# Substitutions in a minibinder against an MmcQ/YjbR family protein

A phenylalanine on a loop of the target reaches toward two helices of the binder and is the most distinctive residue of this site. The target is an MmcQ/YjbR family DNA-binding protein from Planctomycetota, and the binder is a 74-residue minibinder. Every structure and outcome here is a computational prediction, not a measured result.

Target sequence: MVRRLALAFPEAVESSHFDVADFRVRKKIFATIHPTGKSGALLRLGADQTSTLADSDPDTFKSAGGGVALIVQFARVGKAHYAHLIEQAWRAIAPKKALAARDARRGKT

Starting binder sequence: SDEEEKRALIKAIQKVMRKIAKVAEEKGDDDAKIILADVAFIVAAIAKSNDPDDNKRLRKILKRLKKLLEEVKQ

The two are predicted to dock like this:
């Protein structure tokens, strides 16, 4: 699920750091999968949203990296909710061309 | 002993991680901050483990962290 969602975004590629799977656009990380496969990070959702999610549902969400990252428990998050959050993470670092390509695809539904 | 080496490796890792965290904060390197959070999680799991490969994994982590420190300094 996570890998499929992440790689569907324009210019998204899989890489790794310290054997942790990550997903990047132009060298910047937007998502990770921890080695257990049970959790991963979404980056740059914004400090307010990150803290709100972590406070409201601490079994599913935790804040990390000084509010830069939201740690998500994959078994607890809803698929549609996670799909929304990972797109926000990708959009935070995606270049204008990639954003336009994604928006064109969505406009055709 | 293996347990003495494990503790020494964890201490060395923590020391390098503190150096990286300081430079990443000074430079606003958010990717480095997240990489450190992931390494902290992995090291904490190894600290609770009794896997015969734990020290090999920690030595590899320490080597990679020293490289990351040099990269972040640029």
């Amino acid at each position: 699920m996570v890998r499929r969602l992440a790689l569907a975004f324009p210019e998204a590629v899989e890489s790794s750091h310290f054997d942790v799977a990550d997903f990047r656009v132009r060298k910047k990380i937007f998502a990770t999968i921890h080695p257990t496969g049970k959790s991963g990070a979404l980056l740059r959702l914004g400090a307010d949203q990150t803290s709100t999610l972590a406070d409201s549902d601490p079994d599913t969400f935790k804040s990390a990296g000084g509010g830069v990252a939201l740690i998500v428990q994959f078994a607890r998050v809803g698929k549609a909710h996670y799909a929304h959050l990972i797109e926000q993470a990708w959009r935070a670092i995606a270049p204008k061309k990639a954003l336009a390509a994604r928006d064109a695809r969505r406009g055709k539904t | 002993s293996d347990e003495e080496e494990k503790r020494a490796l964890i201490k060395a890792i923590q020391k390098v991680m503190r150096k990286i965290a300081k430079v990443a904060e000074e430079k606003g390197d958010d990717d480095a901050k997240i990489i450190l959070a992931d390494v902290a999680f992995i090291v904490a799991a190894i600290a609770k483990s009794n896997d015969p490969d734990d020290n090999k994994r920690l030595r590899k982590i320490l080597k990679r962290l020293k490289k990351l420190l040099e990269e972040v300094k640029q």

In the computed starting complex, binder helices 2 and 3 both meet this phenylalanine, target F18, and helix 2 also lies across the target's strands. Each design is made from, and compared with, the best one so far, called the incumbent. Substitutions always refer to the binder.

## 1. D31L

D31L ranks far worse than the starting design. On helix 2, binder D31 rests against target I29, hydrogen bonds to its backbone and forms a salt bridge with target R44. Leucine can make neither polar interaction, and the variant cannot be placed reliably on the target. The position appears to suit a short, acidic side chain.

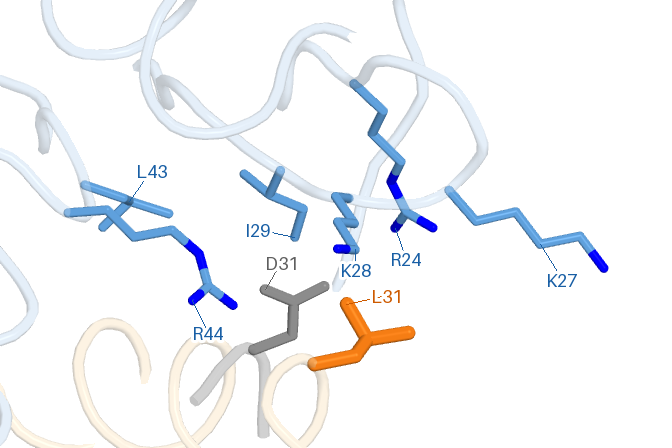
D31L near target K28, I29 and R44, with the old side chain in gray, the new one in orange and target residues in blue. Dashes in these pictures mark polar contacts in a single prediction; the discussion ignores those that don't recur across predictions.

## 2. D31E/I34Q/D38I

The calculation disfavors D31E/I34Q/D38I. In the incumbent, binder I34 sits against target L43, V68 and A69, while binder D38 hydrogen bonds to target H17 and H34. The design puts an amide at the hydrophobic patch, removes the carboxylate facing the histidines and lengthens the acid at position 31. Any of these helix 2 changes could contribute, and no dependable model of the complex separates them.

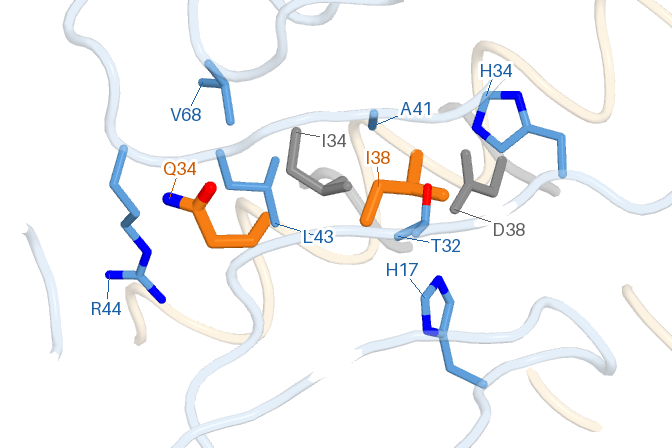
D38I and I34Q beside target H17, H34, L43 and V68.

## 3. I35L/D38G/I61V

I35L/D38G/I61V underperforms in silico. Binder I35 originally fits against target H17, F18 and I29, whereas I61, on helix 3, only grazes target F18. Glycine at 38 gives up the side-chain hydrogen bonds and generally destabilizes helices, and leucine reshapes the contact at 35. Both are plausible costs, although the variant's placement is too uncertain to confirm either.

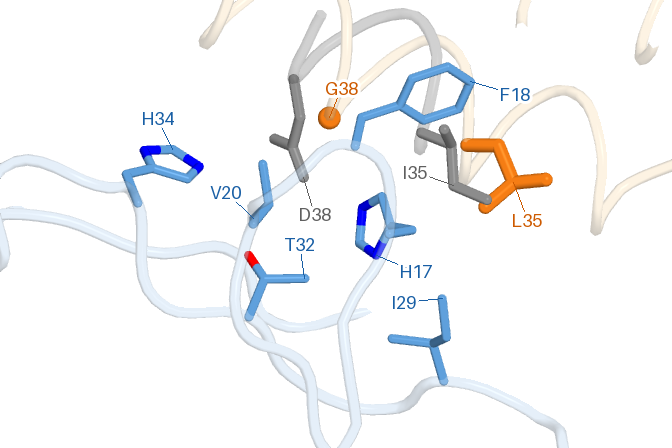
D38G and I35L with target H17, F18, V20, I29 and H34.

## 4. D31K/I35L/I61V

D31K/I35L/I61V is predicted to be deleterious, and its binding mode is unresolved. Lysine puts a positive charge where binder D31 pairs with target R44, so attraction may become repulsion. The accompanying substitutions alter side chains near target F18, which prevents assigning the loss to charge alone.

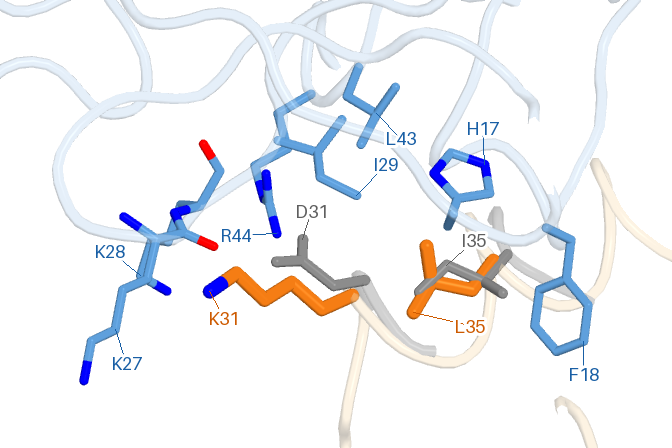
I35L and D31K laid onto the earlier design's pose, near target H17, F18, I29 and R44.

## 5. I42T/R64L

I42T/R64L is strongly disfavored by the calculation. Binder R64, on helix 3, lies along target F18 and forms a salt bridge with target D19; leucine offers hydrocarbon for the ring but no charge for the acid. On helix 2, threonine makes the side chain facing target P35 smaller and more polar. No trustworthy arrangement emerges, so the share of each substitution is unknown.

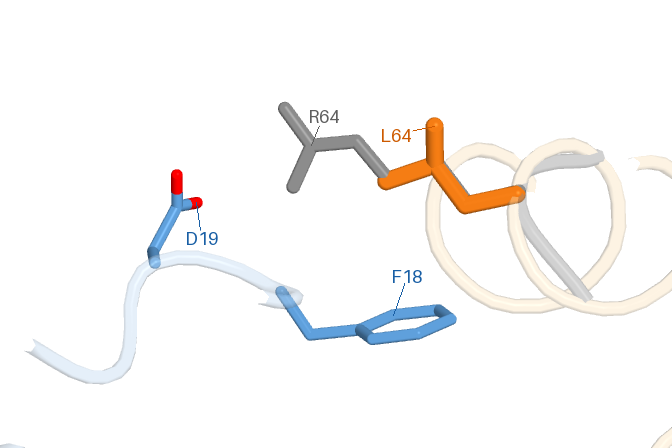
R64L laid onto the earlier design's pose, beside target F18 and D19.

## 6. L65A/E71D

L65A/E71D outperforms the starting design in silico and becomes the incumbent. Both positions are on helix 3. Binder L65 presses against target F18, which the smaller alanine only brushes, and position 71 has no persistent target contact with either acid. The contacts do not explain the gain. Less bulk might let neighboring side chains settle around the ring, but neither substitution is tested alone.

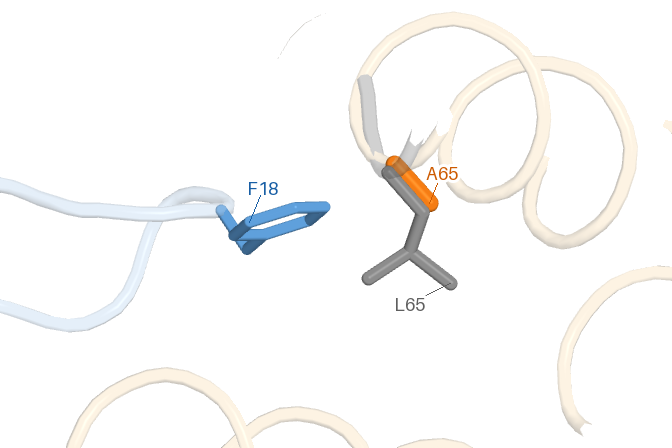
L65A next to target F18.

## 7. I35L

I35L alone ranks far worse than the new incumbent. Binder I35 nestles among target H17, F18 and I29, whereas the leucine variant has no well-defined position on the target. Because the two residues share size and hydrophobic character, shape is the likely issue: isoleucine branches at the beta carbon, leucine one carbon farther out. I35L may therefore also contribute to the losses in designs 3 and 4.

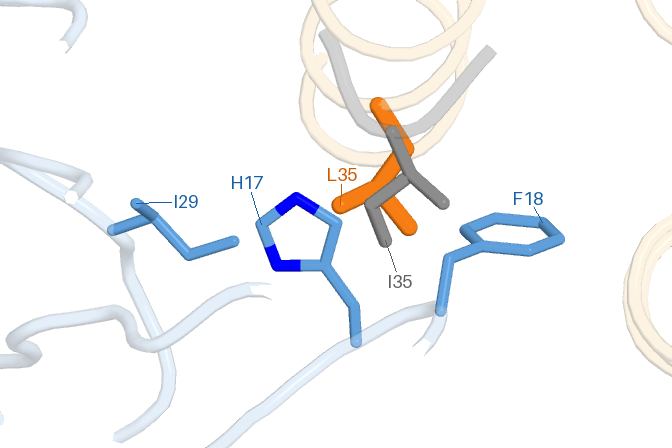
I35L among target H17, F18 and I29.

## 8. I34W/D38N/F41Q

I34W/D38N/F41Q is predicted to be strongly deleterious. In the incumbent, binder I34 contacts target L43 and V68, binder D38 hydrogen bonds to target H17, and binder F41 has no lasting partner on the target. Tryptophan may be too large for the hydrophobic patch, and asparagine removes the charge beside the histidine. These remain inferences, since the new complex is not reliably modelled.

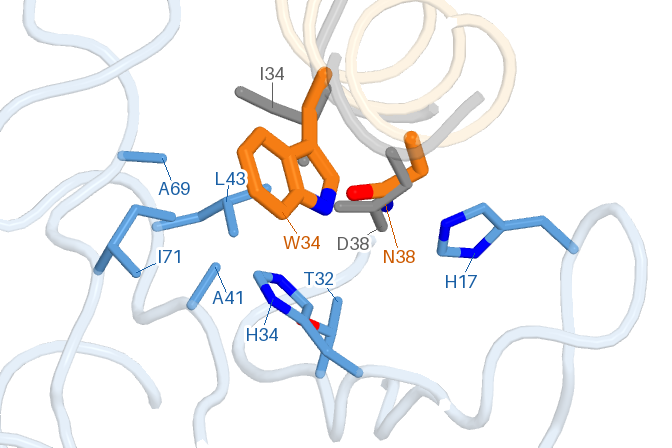
I34W and D38N with target H17, H34, L43 and A69.

## 9. K63R

K63R is favored by the calculation and is carried forward with L65A/E71D. Neither lysine nor arginine at this helix 3 position holds a consistent contact with the target, so the interface offers no direct explanation. Arginine keeps the positive charge and has a somewhat higher helix propensity, which could help support the neighboring binder R64.

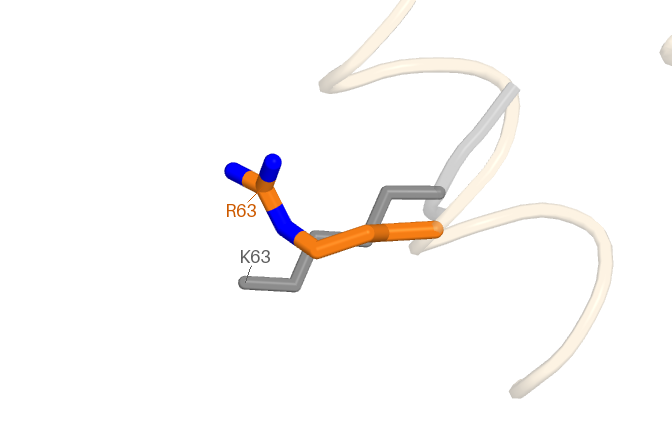
K63R on the binder, with no target residue near enough to be drawn.

## 10. R64Y/A65I/L68Y

R64Y/A65I/L68Y underperforms by a wide margin in silico. All three helix 3 positions face target F18, with binder R64 and L68 in close contact and A65 at the fringe. Two aromatic rings and an isoleucine could crowd the target loop, and tyrosine at 64 cannot keep the salt bridge to target D19. The prediction is too uncertain to show the new contacts.

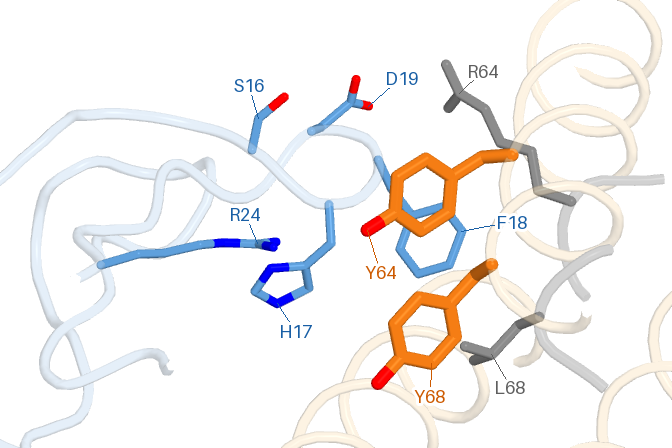
R64Y and L68Y near target H17, F18, D19 and R24.

## 11. K48A/I61T/D71E

K48A/I61T/D71E ranks far worse. Binder I61 sits against target F18 in the incumbent, threonine preserves that contact, and binder A65 now engages the ring more fully. Position 48 on helix 2 and position 71 on helix 3 have no regular target contact before or after, so lost contacts do not account for the result. A hydroxyl beside the phenyl ring may be costly, but removing K48 or reverting E71D could also matter.

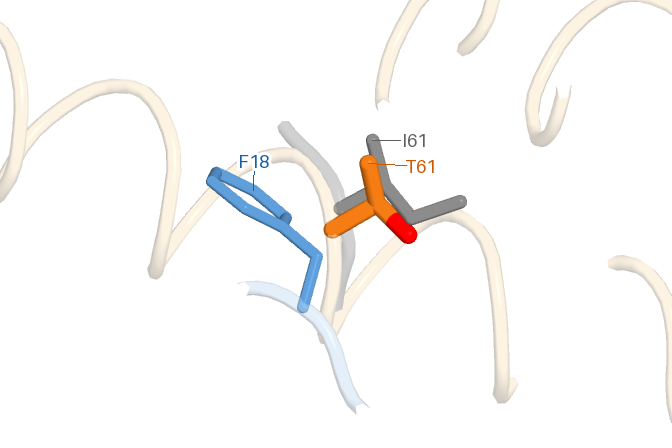
I61T beside target F18.

## 12. D38N/L68A

D38N/L68A is heavily disfavored by the calculation. Binder D38 hydrogen bonds to target H17 and lies against target H17 and V20, whereas asparagine makes only glancing contacts with target H17, T32, H34, A41 and I71. Alanine at 68 also gives up most of leucine's contact with target F18. Binder F41 and I42 gain contacts with target H34 and P35, respectively, but these apparently do not compensate for the losses on both helices.

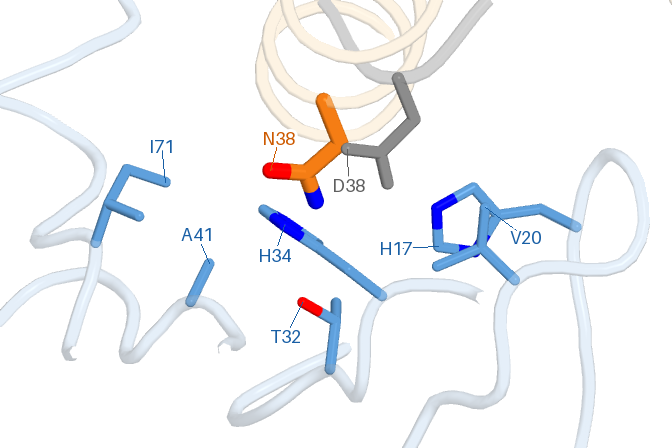
D38N among target H17, V20, T32 and H34.

## 13. I34Y/V39I/R64S

I34Y/V39I/R64S is predicted to be highly deleterious, with no credible bound geometry. In the incumbent, binder I34 meets target L43, V68 and A69, and binder V39 meets target F18. Both helix 2 side chains grow and may no longer fit. Serine at 64, meanwhile, lacks arginine's reach along target F18 and its charge for target D19. The three effects cannot be separated.

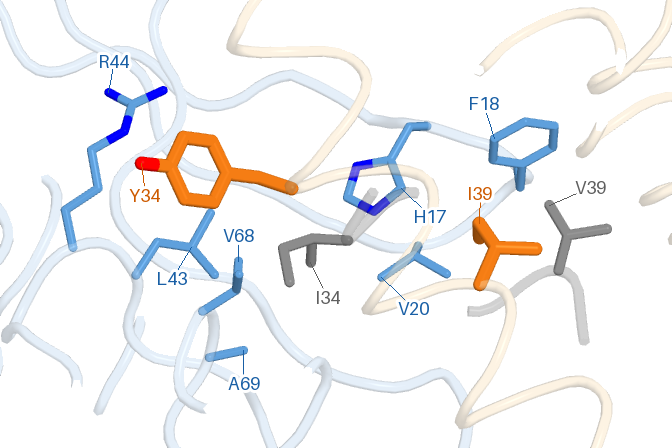
I34Y and V39I with target F18, L43, V68 and A69.

## 14. A45S

A45S is predicted to be neutral, and the incumbent keeps its alanine. Neither side chain at this helix 2 position makes sustained contact with the target, which is consistent with an added hydroxyl having little effect.

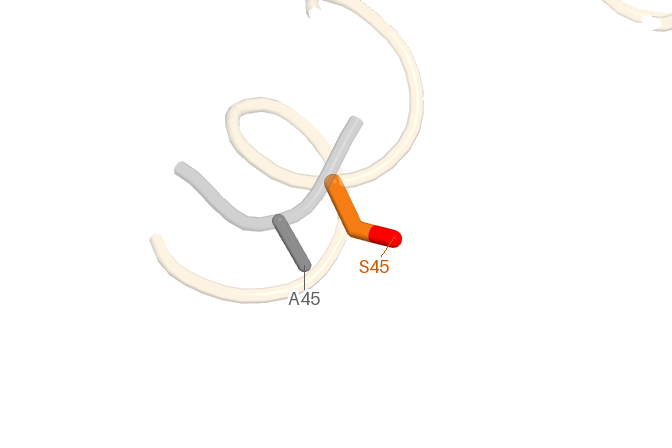
A45S on the binder, where no target residue lies close enough to appear.

## 15. I35L/I42V/R64S

I35L/I42V/R64S ranks far worse, and its orientation on the target is indeterminate. Binder I42 only skims target F18 and V20 in the incumbent, so valine has little contact to lose. Serine removes the charge with which binder R64 pairs to target D19. However, I35L is strongly disfavored on its own in design 7 and could be enough to explain this result.

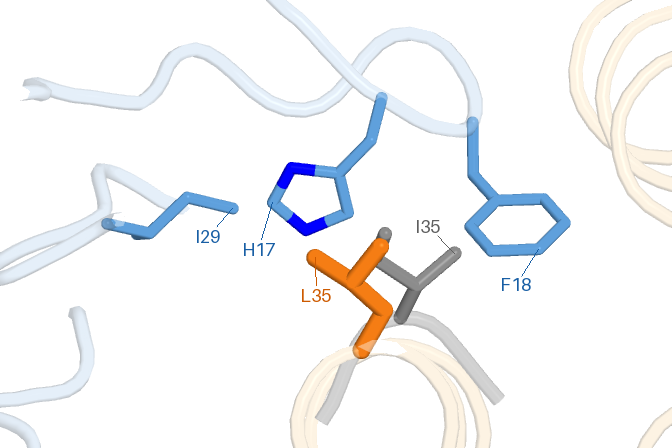
I35L facing target H17, F18 and I29.

## 16. F41A/R57K/I61V

F41A/R57K/I61V ranks better, and all three substitutions enter the incumbent. Valine at 61 keeps isoleucine's contact with target F18 and, unlike the similarly shaped threonine of design 11, is wholly nonpolar. Position 41 on helix 2 and position 57 on helix 3 lack stable target contacts in either design.

The contacts thus leave the gain unexplained, although removing an unengaged aromatic ring or trimming bulk near target F18 might help. I61V also appears in the disfavored designs 3 and 4, a reminder that a combined outcome does not describe each substitution within it.

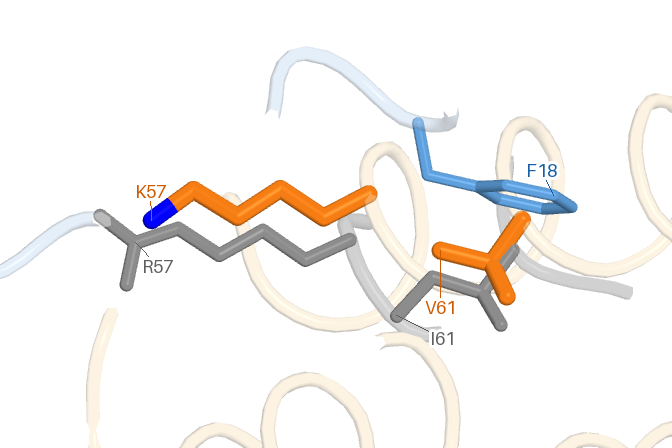
I61V and R57K shown with target F18.

## 17. D30Y/A41E/R64K

D30Y/A41E/R64K is strongly disfavored by the calculation. Tyrosine at 30, on helix 2, touches target V68 as aspartate does. Lysine at 64 retains both the contact with target F18 and the salt bridge to target D19, and position 41 remains unengaged. The contact pattern gives no reason for the drop. Possible causes include the loss of arginine's flat guanidinium group beside the ring, extra bulk at 30 and the shifted charges on helix 2.

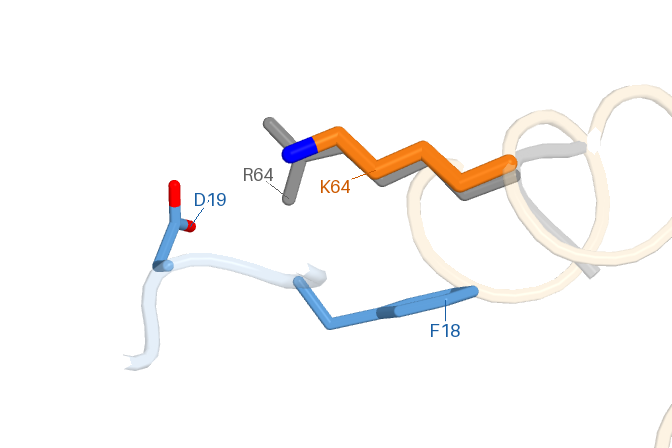
R64K next to target F18 and D19.

## 18. D31E

D31E underperforms severely in silico. Glutamate keeps aspartate's contact with target I29, the hydrogen bond to its backbone and the salt bridge with target R44, and it adds a contact with target K28. Nothing in these contacts explains the loss. The extra methylene may force a strained geometry, which, together with D31L, suggests that side-chain length matters here as well as charge.

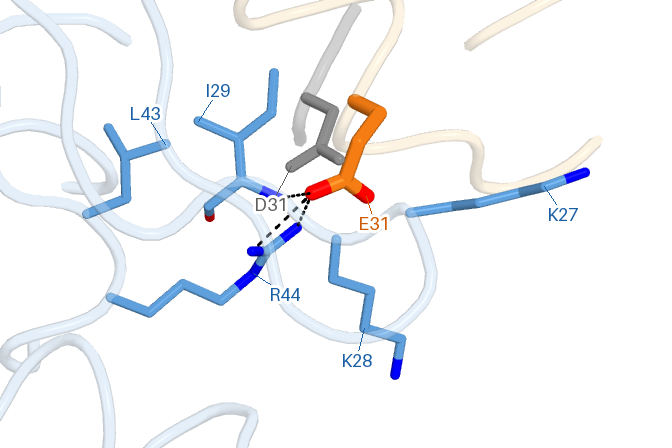
D31E near target K28, I29 and R44.

## The resulting design and what the target favors

Design 16 is the best overall and ranks far better than the start. It carries F41A/R57K/I61V/K63R/L65A/E71D, and its interface is predicted with confidence.

Final binder sequence: SDEEEKRALIKAIQKVMRKIAKVAEEKGDDDAKIILADVAAIVAAIAKSNDPDDNKKLRKVLRRAKKLLEDVKQ

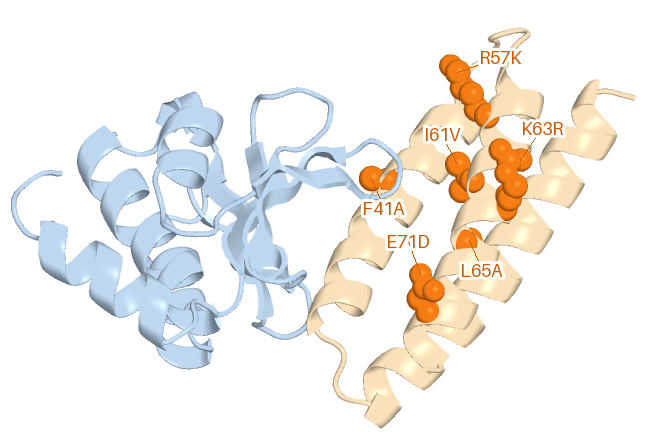
The whole final complex, with the target in pale blue, the binder in pale orange and the side chains that differ from the start as orange spheres.

On binder helix 2, the predictions favor keeping the original core of the interface. The clearest preferences, each supported by single substitutions, are aspartate at 31, facing target R44 and the backbone of target I29, and isoleucine at 35, against target H17, F18 and I29. Combined substitutions suggest, less firmly, isoleucine at 34 for target L43, V68 and A69, and aspartate at 38 for target H17. Binder D30 and V39 complete this face, against target V68 and F18, respectively.

On helix 3, the predictions favor surrounding target F18 with a compact nonpolar residue at 61, leucine at 68 and arginine at 64, which also pairs with target D19. A small alanine at 65 is compatible with this arrangement. Designs that put aromatic residues at 30, 34, 64 or 68, or remove the charge at 31, 38 or 64, all rank worse, though most contain other changes too. Even the conservative D31E and I35L are best avoided. The predicted gains come from designs that trim side chains near target F18 or alter positions outside the interface while preserving its central contacts.